Minibinder variants against toxin RelG

A phenylalanine on an exposed strand marks the binding site on toxin RelG from Methylobacteriaceae, with arginine-rich helices beside it. Every structure and outcome here is computed rather than measured, with effects on binding read from models of the complex.

Target: MGKDLVFTRAAARTLSRMPRDTEDLIRRKLRQYASDPASLANNVKALKGEGERCRLRIGDWRAVFTIEADRIIVHAVGPRGSIYG

Starting binder, 83 residues: SSPGVYSDDALDVFREAREALRAGASLRAVAELVARDESATEHLHRAVFGTYTPVSDRRERVRILLRALRNYDAVARGEDPDQ

Co-folded model of the target and the binder:
């Protein structure tokens, strides 16, 4: 069974400002990862020095998340480069 | 007790509410529709306030949802990039 997918307020807010098709793509990929991590393993990178944070590549977009026992928490979504500051 | 996080289902509820508001529905009309569905009420309330205590009285659910929607609408309006 896959993990539940949840979003911080910041991540949800970013998604709400995107065009519907872009939001749908990002959420679809996050749901795919939550249910079948192996299918996107090549698109995920652990963030060095960020503890348990990982990054999922979705075309030109990135999602930063952490993994808990029963859920994945999405902390941020942004275009390439914006998440690194 | 957890900080407010939104489930994937809650994002669907928020998107439907936002679209209805942009199409001219009042906050009360949206609150009344969401209040009919306990699952949608729970998702929205948890997303805004972090917790949800079940409320069987529909009028009270509408009041709670109006508060939640005003909070959400004010934050979204203040951060609209097209303004």
């Amino acid at each position: 069974m896959g993990k539940d997918l949840v979003f911080t307020r910041a991540a949800a807010r970013t998604l709400s400002r995107m065009p519907r098709d872009t939001e749908d793509l990002i959420r679809r990929k996050l749901r795919q990862y939550a249910s079948d991590p192996a299918s996107l393993a090549n698109n995920v990178k652990a963030l060095k020095g960020e503890g348990e944070r990982c990054r999922l590549r979705i075309g030109d977009w990135r999602a930063v998340f952490t993994i808990e026992a029963d859920r994945i928490i999405v902390h941020a979504v942004g275009p390439r480069g914006s998440i690194y500051g | 007790s957890s900080p407010g996080v939104y489930s994937d289902d809650a994002l669907d509820v928020f998107r439907e509410a936002r679209e209805a508001l942009r199409a001219g529905a009042s906050l009360r009309a949206v609150a009344e529709l969401v209040a009919r569905d306990e699952s949608a009420t729970e998702h929205l309330h948890r997303a805004v306030f972090g917790t949800y205590t079940p409320v069987s009285d529909r009028r009270e659910r509408v009041r709670i949802l109006l508060r939640a929607l005003r909070n959400y609408d004010a934050v979204a309006r203040g951060e609209d990039p097209d303004q």

The binder's first strand runs along the target's, and binder Val5, Asp8 and Leu11 gather around that phenylalanine, target Phe7. All substitutions are in the binder. Each variant is built on and compared with the baseline, the best design so far, and substitutions carry forward only when the baseline changes.

Variant 1. Leu11 goes to Trp, Asp80 to Tyr and Pro81 to Glu. Leu11, in the first helix, rests against target Phe7 and Arg27, while the two loop residues have no stable partner. In a word, the prediction is worse, and by a wide margin. No reliable complex emerges. Tryptophan may be too bulky here, though its effect is not isolated.

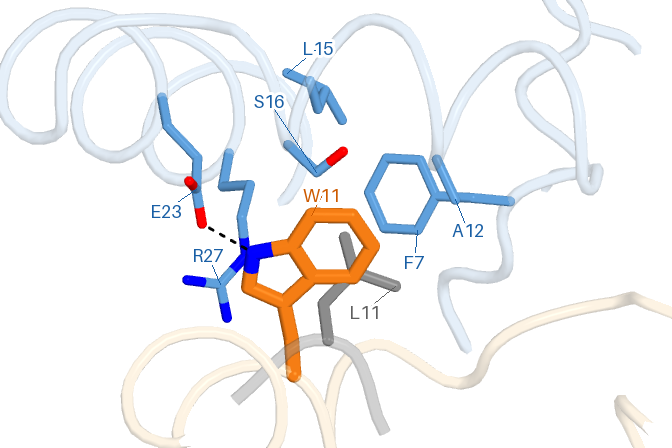
Leu11 to Trp, with the old side chain gray, the new one orange, and target Phe7, Ala12, Leu15 and Arg27 among the blue residues. These views use one predicted model apiece and draw its polar contacts as dashes; the text goes by what most predictions agree on, which may be fewer bonds.

Variant 2. Leu11 goes to Val, Glu19 to Gln and Tyr72 to His. Besides the leucine's packing, this involves Glu19's salt bridge to target Arg20 and Tyr72's glancing contact with target Ser16. The set appears strongly detrimental to predicted binding. The binder's placement becomes uncertain. Valine's shorter reach and the lost negative charge could both contribute.

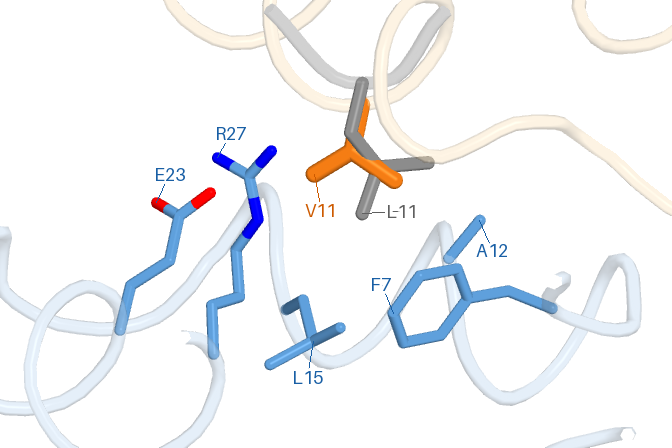
Leu11 to Val beside target Phe7, Leu15 and Arg27.

Variant 3. Leu11 alone goes to Lys, changing the side chain that lies on target Phe7 and Arg27. Against the target, this variant is predicted to perform far worse than the baseline. The model finds no dependable binding mode, and here position 11 is responsible. Lysine probably fails because it brings positive charge into a nonpolar contact next to an arginine.

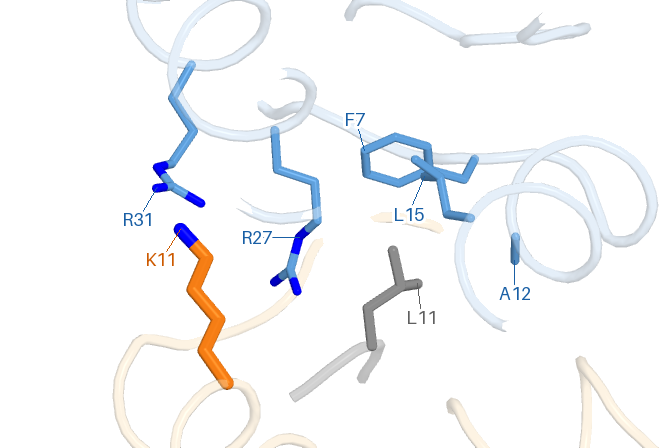
Leu11 to Lys, laid onto the baseline pose, with target Phe7, Arg27 and Arg31.

Variant 4. Val5 goes to Thr, Asp8 to Val and Arg15 to Gln. Val5 covers target Val6 and Phe7. In the first helix, Asp8 forms salt bridges with target Arg27 and Arg31, and Arg15 with target Glu23 and Asp24. Summed up briefly, the computed result is much worse. The complex is too uncertain to read. Removing both complementary charges is a plausible cause, but the more polar strand may also matter.

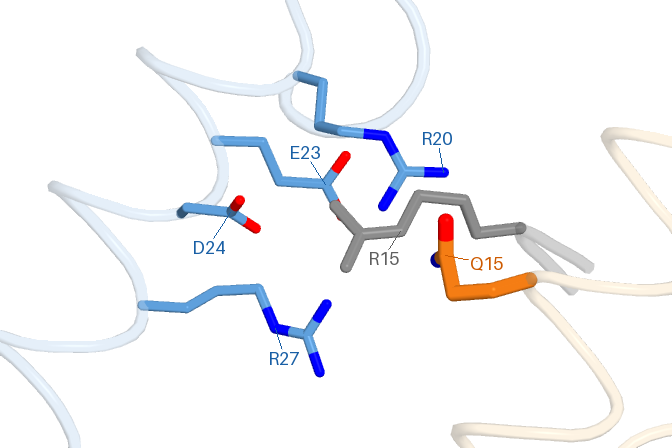
Arg15 to Gln, laid onto the baseline pose, with target Arg20, Glu23, Asp24 and Arg27.

Variant 5. Leu11 goes to Phe, Arg18 to His and Pro81 to Val. Leu11 meets target Phe7 and Arg27, Arg18 leans on target Ser16, and Pro81 has no regular contact. Together they appear very damaging to modelled binding. No trustworthy arrangement results. Hydrophobicity alone may not suffice at position 11, although the other substitutions cloud that inference.

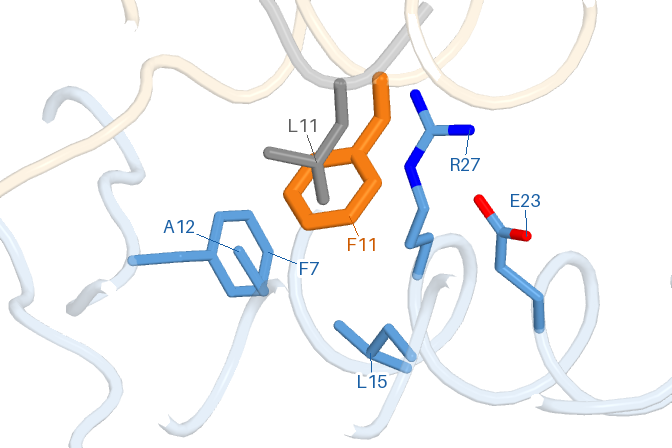
Leu11 to Phe near target Phe7, Ala12 and Arg27.

Variant 6. Glu79, a loop residue that grazes target Arg13 and Arg17, goes to Asp. The variant is expected to perform on par with the baseline. The shorter acid has no lasting contact, while binder Gly4 gains a backbone hydrogen bond to target Arg9. The glutamate's contacts seem peripheral.

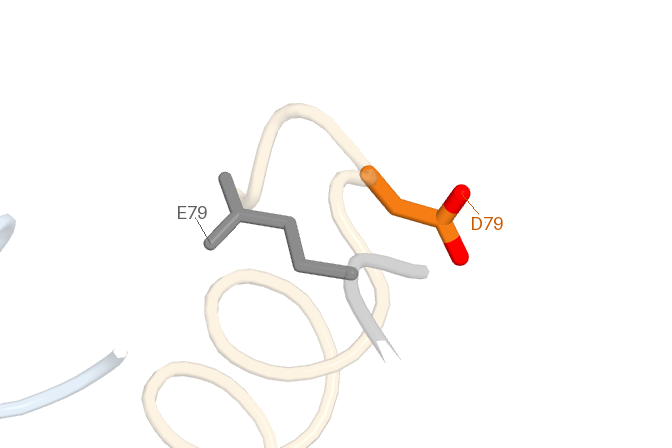
Glu79 to Asp, with the baseline binder laid onto the variant's pose.

Variant 7. Gly4 goes to Tyr, Leu21 to Arg and Thr41 to Tyr. Gly4, just before the strand, brushes target Thr8 and Arg9, and the two helical residues do not engage the target. The one-word prediction is neutral. Tyr4 settles against target Arg9, which loses its hydrogen bond to the backbone of binder Val48. Gain and loss may cancel.

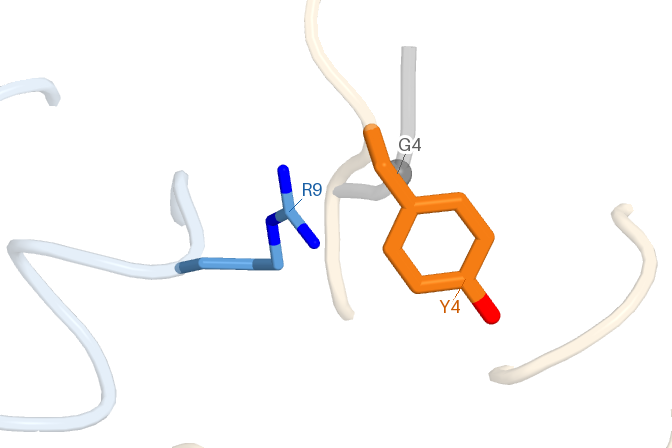
Gly4 to Tyr beside target Arg9.

Variant 8. Asp8 goes to Ala, Glu19 to Gln and Ala47 to Lys. Asp8 pairs with target Arg27 and Arg31, Glu19 pairs with target Arg20, and Ala47 in the third helix skims target Arg9. The combination appears severely detrimental to predicted binding. The binder has no well-defined position. Removing two acids and adding a base probably suits this positive surface poorly.

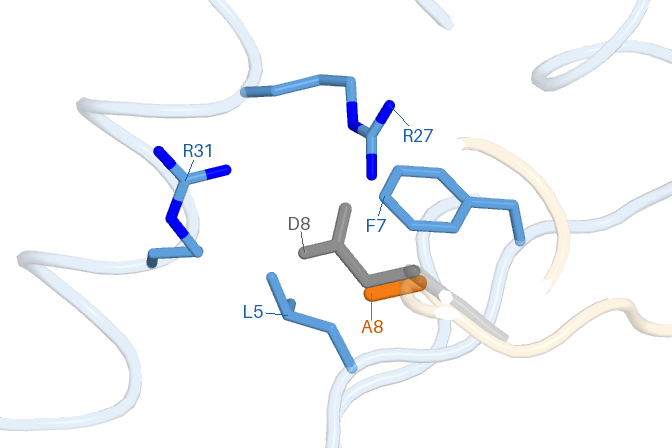
Asp8 to Ala with target Leu5, Phe7, Arg27 and Arg31.

Variant 9. Pro3 goes to Asp, Val13 to Ile and Pro81 to Glu. Neither the loop prolines nor the first-helix valine holds a target contact. In the model, this variant performs about as well as the baseline. The replacements also stay out of the interface, which likely explains the tolerance.

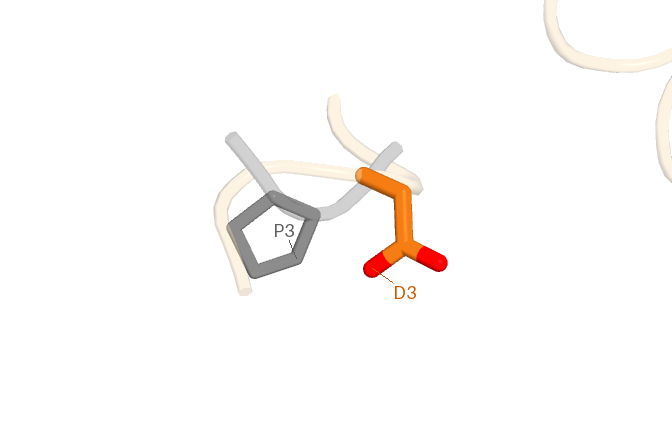
Pro3 to Asp, with no target residue close enough to draw.

Variant 10. Glu19 goes to Arg, Leu21 to Arg and Pro81 to Glu. Only Glu19 has a steady partner, target Arg20. In two words, predicted binding is far better, and all three substitutions enter the baseline. None of the new residues makes a stable contact. Elsewhere, binder Asp8 gains packing on target Leu5 and binder Val75 on target Arg13, while binder Arg18 leaves target Ser16 and binder Val48 loses its bond to target Arg9. These shifts do not clearly explain so large a gain, especially with a salt bridge gone.

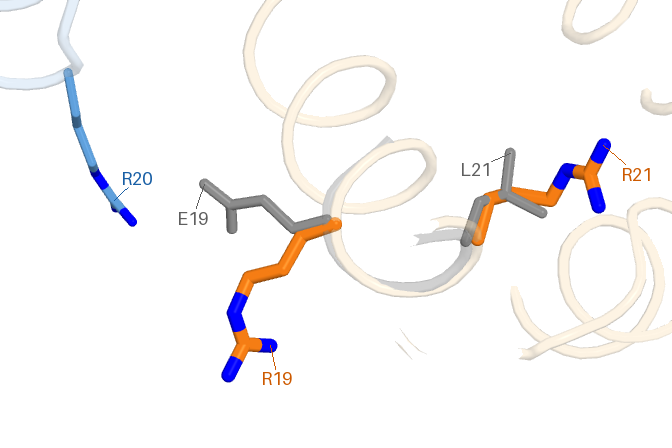
Glu19 to Arg and Leu21 to Arg, with target Arg20.

Variant 11. Leu11 goes to Trp, Arg15 to Lys and Tyr72 to Trp. Leu11 still sits on target Phe7 and Arg27, Arg15 bridges to target Glu23, and Tyr72 just reaches target Ser16. These substitutions appear highly detrimental to computed binding. The model cannot place the binder with confidence. As in variant 1, crowding at position 11 is a possible but unisolated cause.

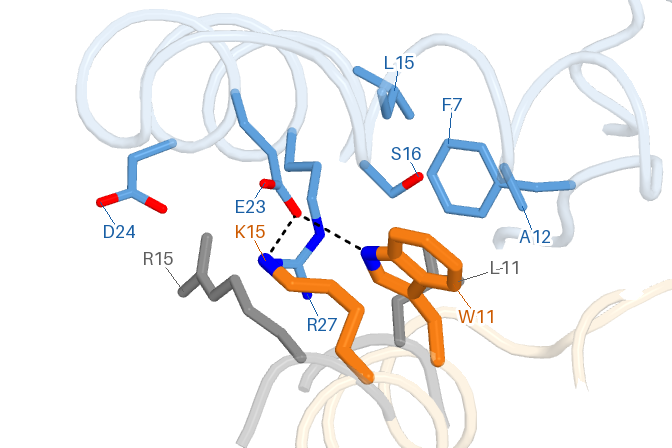
Leu11 to Trp and Arg15 to Lys, with target Phe7, Glu23, Asp24 and Arg27.

Variant 12. Leu11 goes to Tyr, Val75 to Gln and Glu79 to Ile. Leu11 contacts target Phe7 and Arg27, Val75 in the fourth helix lies against target Arg9 and Arg13, and Glu79 now lacks a partner. Predicted performance falls far below the baseline. No convincing complex forms, perhaps because two compact nonpolar side chains become larger and more polar at once.

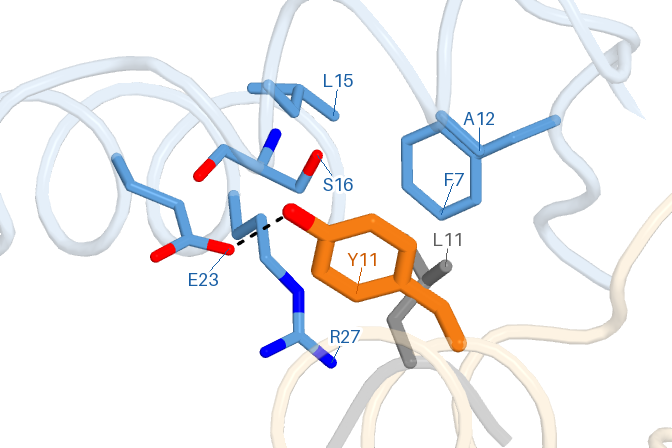
Leu11 to Tyr among target Phe7, Leu15, Glu23 and Arg27.

Variant 13. Asp8 goes to Ile, Val75 to Leu and Arg77 to Leu. Asp8 bonds to the backbone of target Leu5 and bridges target Arg27 and Arg31. Val75 touches target Arg9 and Arg13, and Arg77 grazes target Arg17. The prediction, in short, is much worse. Ile8 packs against target Phe7, Arg27 and Arg31 without the aspartate's salt bridges or hydrogen bonds, and binder Leu11 slips off target Arg27. Leu75 keeps the valine's partners, so position 8 is the likeliest cause.

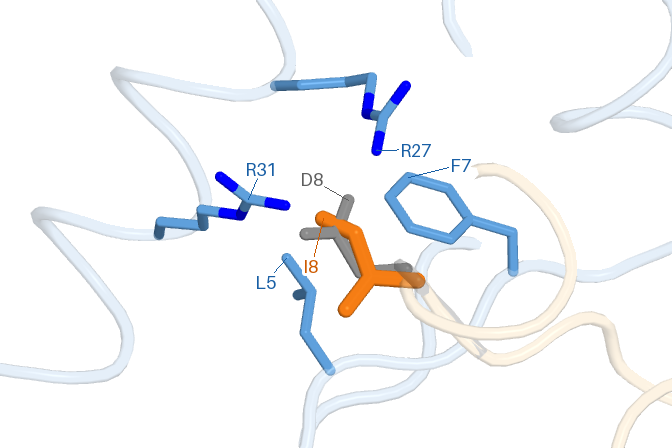
Asp8 to Ile with target Leu5, Phe7, Arg27 and Arg31.

Variant 14. Glu38, a third-helix residue with no persistent target contact, goes to Asp. The substitution appears beneficial to predicted binding and joins the baseline. Asp38 keeps the charge on a shorter side chain and likewise has no partner, so the contacts leave the gain unexplained.

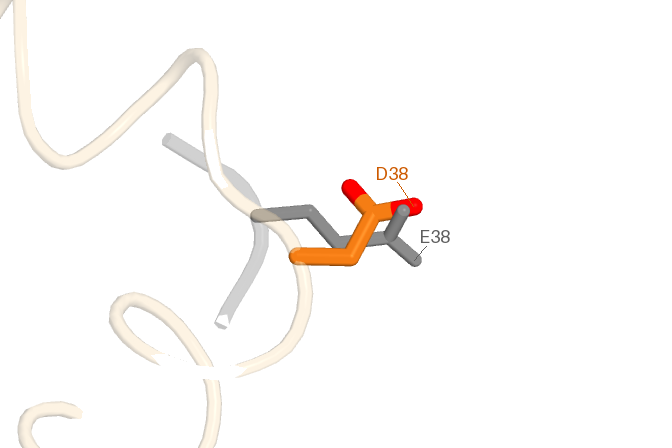
Glu38 to Asp, with no target residue near enough to show.

Variant 15. Ser2 goes to Asp, Tyr6 to Glu and Ala76 to Trp. Ser2 brushes target Arg71, and Ala76 makes a backbone hydrogen bond to target Arg17. Tyr6 pairs its backbone with target Phe7 and lies against target Arg9 and Ala12. This variant is predicted to perform far worse than the baseline. Its docking is unreliable. Losing the aromatic ring may loosen the strand, or the tryptophan may crowd the fourth helix.

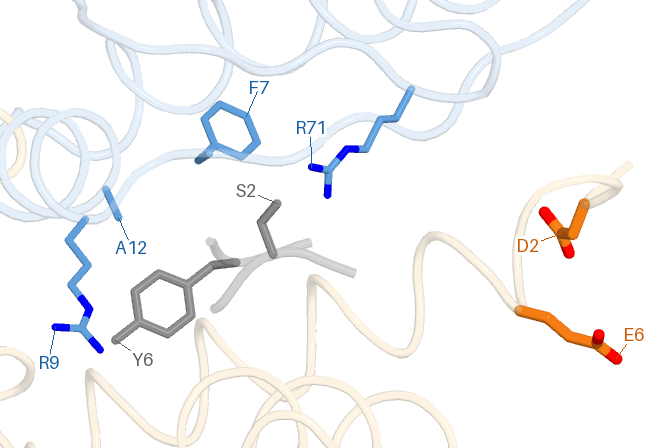
Tyr6 to Glu and Ser2 to Asp, laid onto the baseline pose, with target Phe7, Arg9, Ala12 and Arg71.

Variant 16. Glu81, which has no settled target contact, returns to Pro. The word for this prediction is neutral, and the baseline keeps Glu81. Pro81 rests on target Arg9 while binder Val75 loses its packing on target Arg13, possibly an even trade.

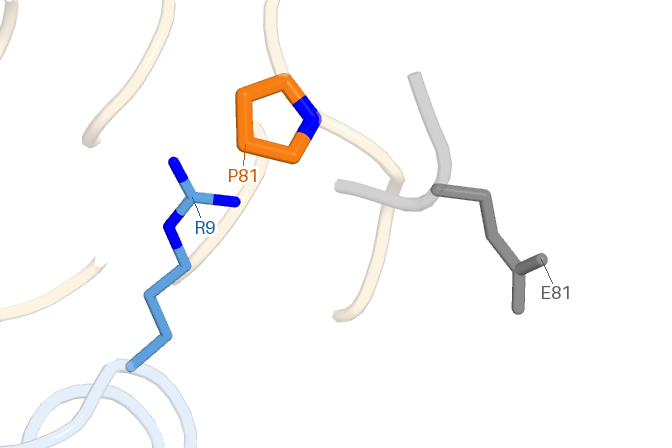
Glu81 to Pro near target Arg9, with the baseline binder laid onto the variant's pose.

Variant 17. Asp9 goes to Gln, Arg19 back to Glu and Leu65 to Val. Arg19 now sits near the like charge of target Arg20, and the other two, both helical, lack target partners. The set appears beneficial to modelled binding and becomes the baseline. Glu19 restores the salt bridge to target Arg20, while Gln9 and Val65 add no steady contact. Trading repulsion for attraction may help, but the reverse substitution accompanies the gain in variant 10, so position 19 cannot take the credit.

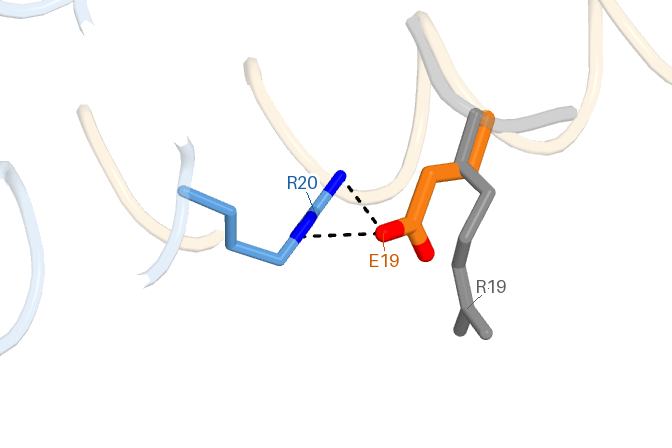
Arg19 to Glu beside target Arg20.

Variant 17 is the best design overall, with a confidently modelled interface and far better predicted binding than the start. It carries Asp9 to Gln, Leu21 to Arg, Glu38 to Asp, Leu65 to Val and Pro81 to Glu.

Final binder: SSPGVYSDQALDVFREAREARRAGASLRAVAELVARDDSATEHLHRAVFGTYTPVSDRRERVRIVLRALRNYDAVARGEDEDQ

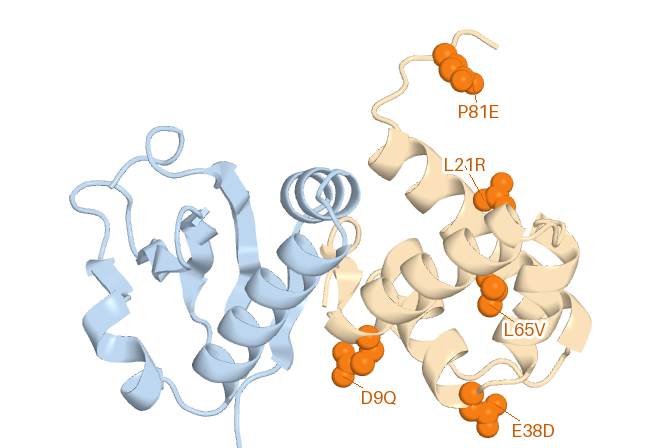
The final complex, with the target pale blue, the binder pale orange and side chains that differ from the start as orange spheres.

The predictions favor a binder that pairs a strand with the target and surrounds target Phe7. Binder Gly4, Tyr6 and Asp8 make backbone hydrogen bonds to target Arg9, Phe7 and Leu5, respectively, with nonpolar Val5 and aromatic Tyr6 supplying packing. Leucine is favored at binder position 11: lysine alone is very costly, and every variant with valine or an aromatic there also fares badly, though always alongside other substitutions.

Around this center, the models favor complementary charges. Binder Asp8 meets target Arg27 and Arg31, binder Asp12 meets target Arg27, and binder Arg15 meets target Glu23 and Asp24. Binder Glu19 pairs with target Arg20 but seems dispensable. In the fourth helix, Val75 packs against target Arg9 and Arg13, and Ala76 offers its backbone to target Arg17. The changes to avoid are charge or bulk at position 11 and loss of the acid at position 8, with weaker evidence against replacing Tyr6, Arg15 or Val75. None of the five retained substitutions steadily touches the target, so the predictions favor preserving this interface while varying the positions around it.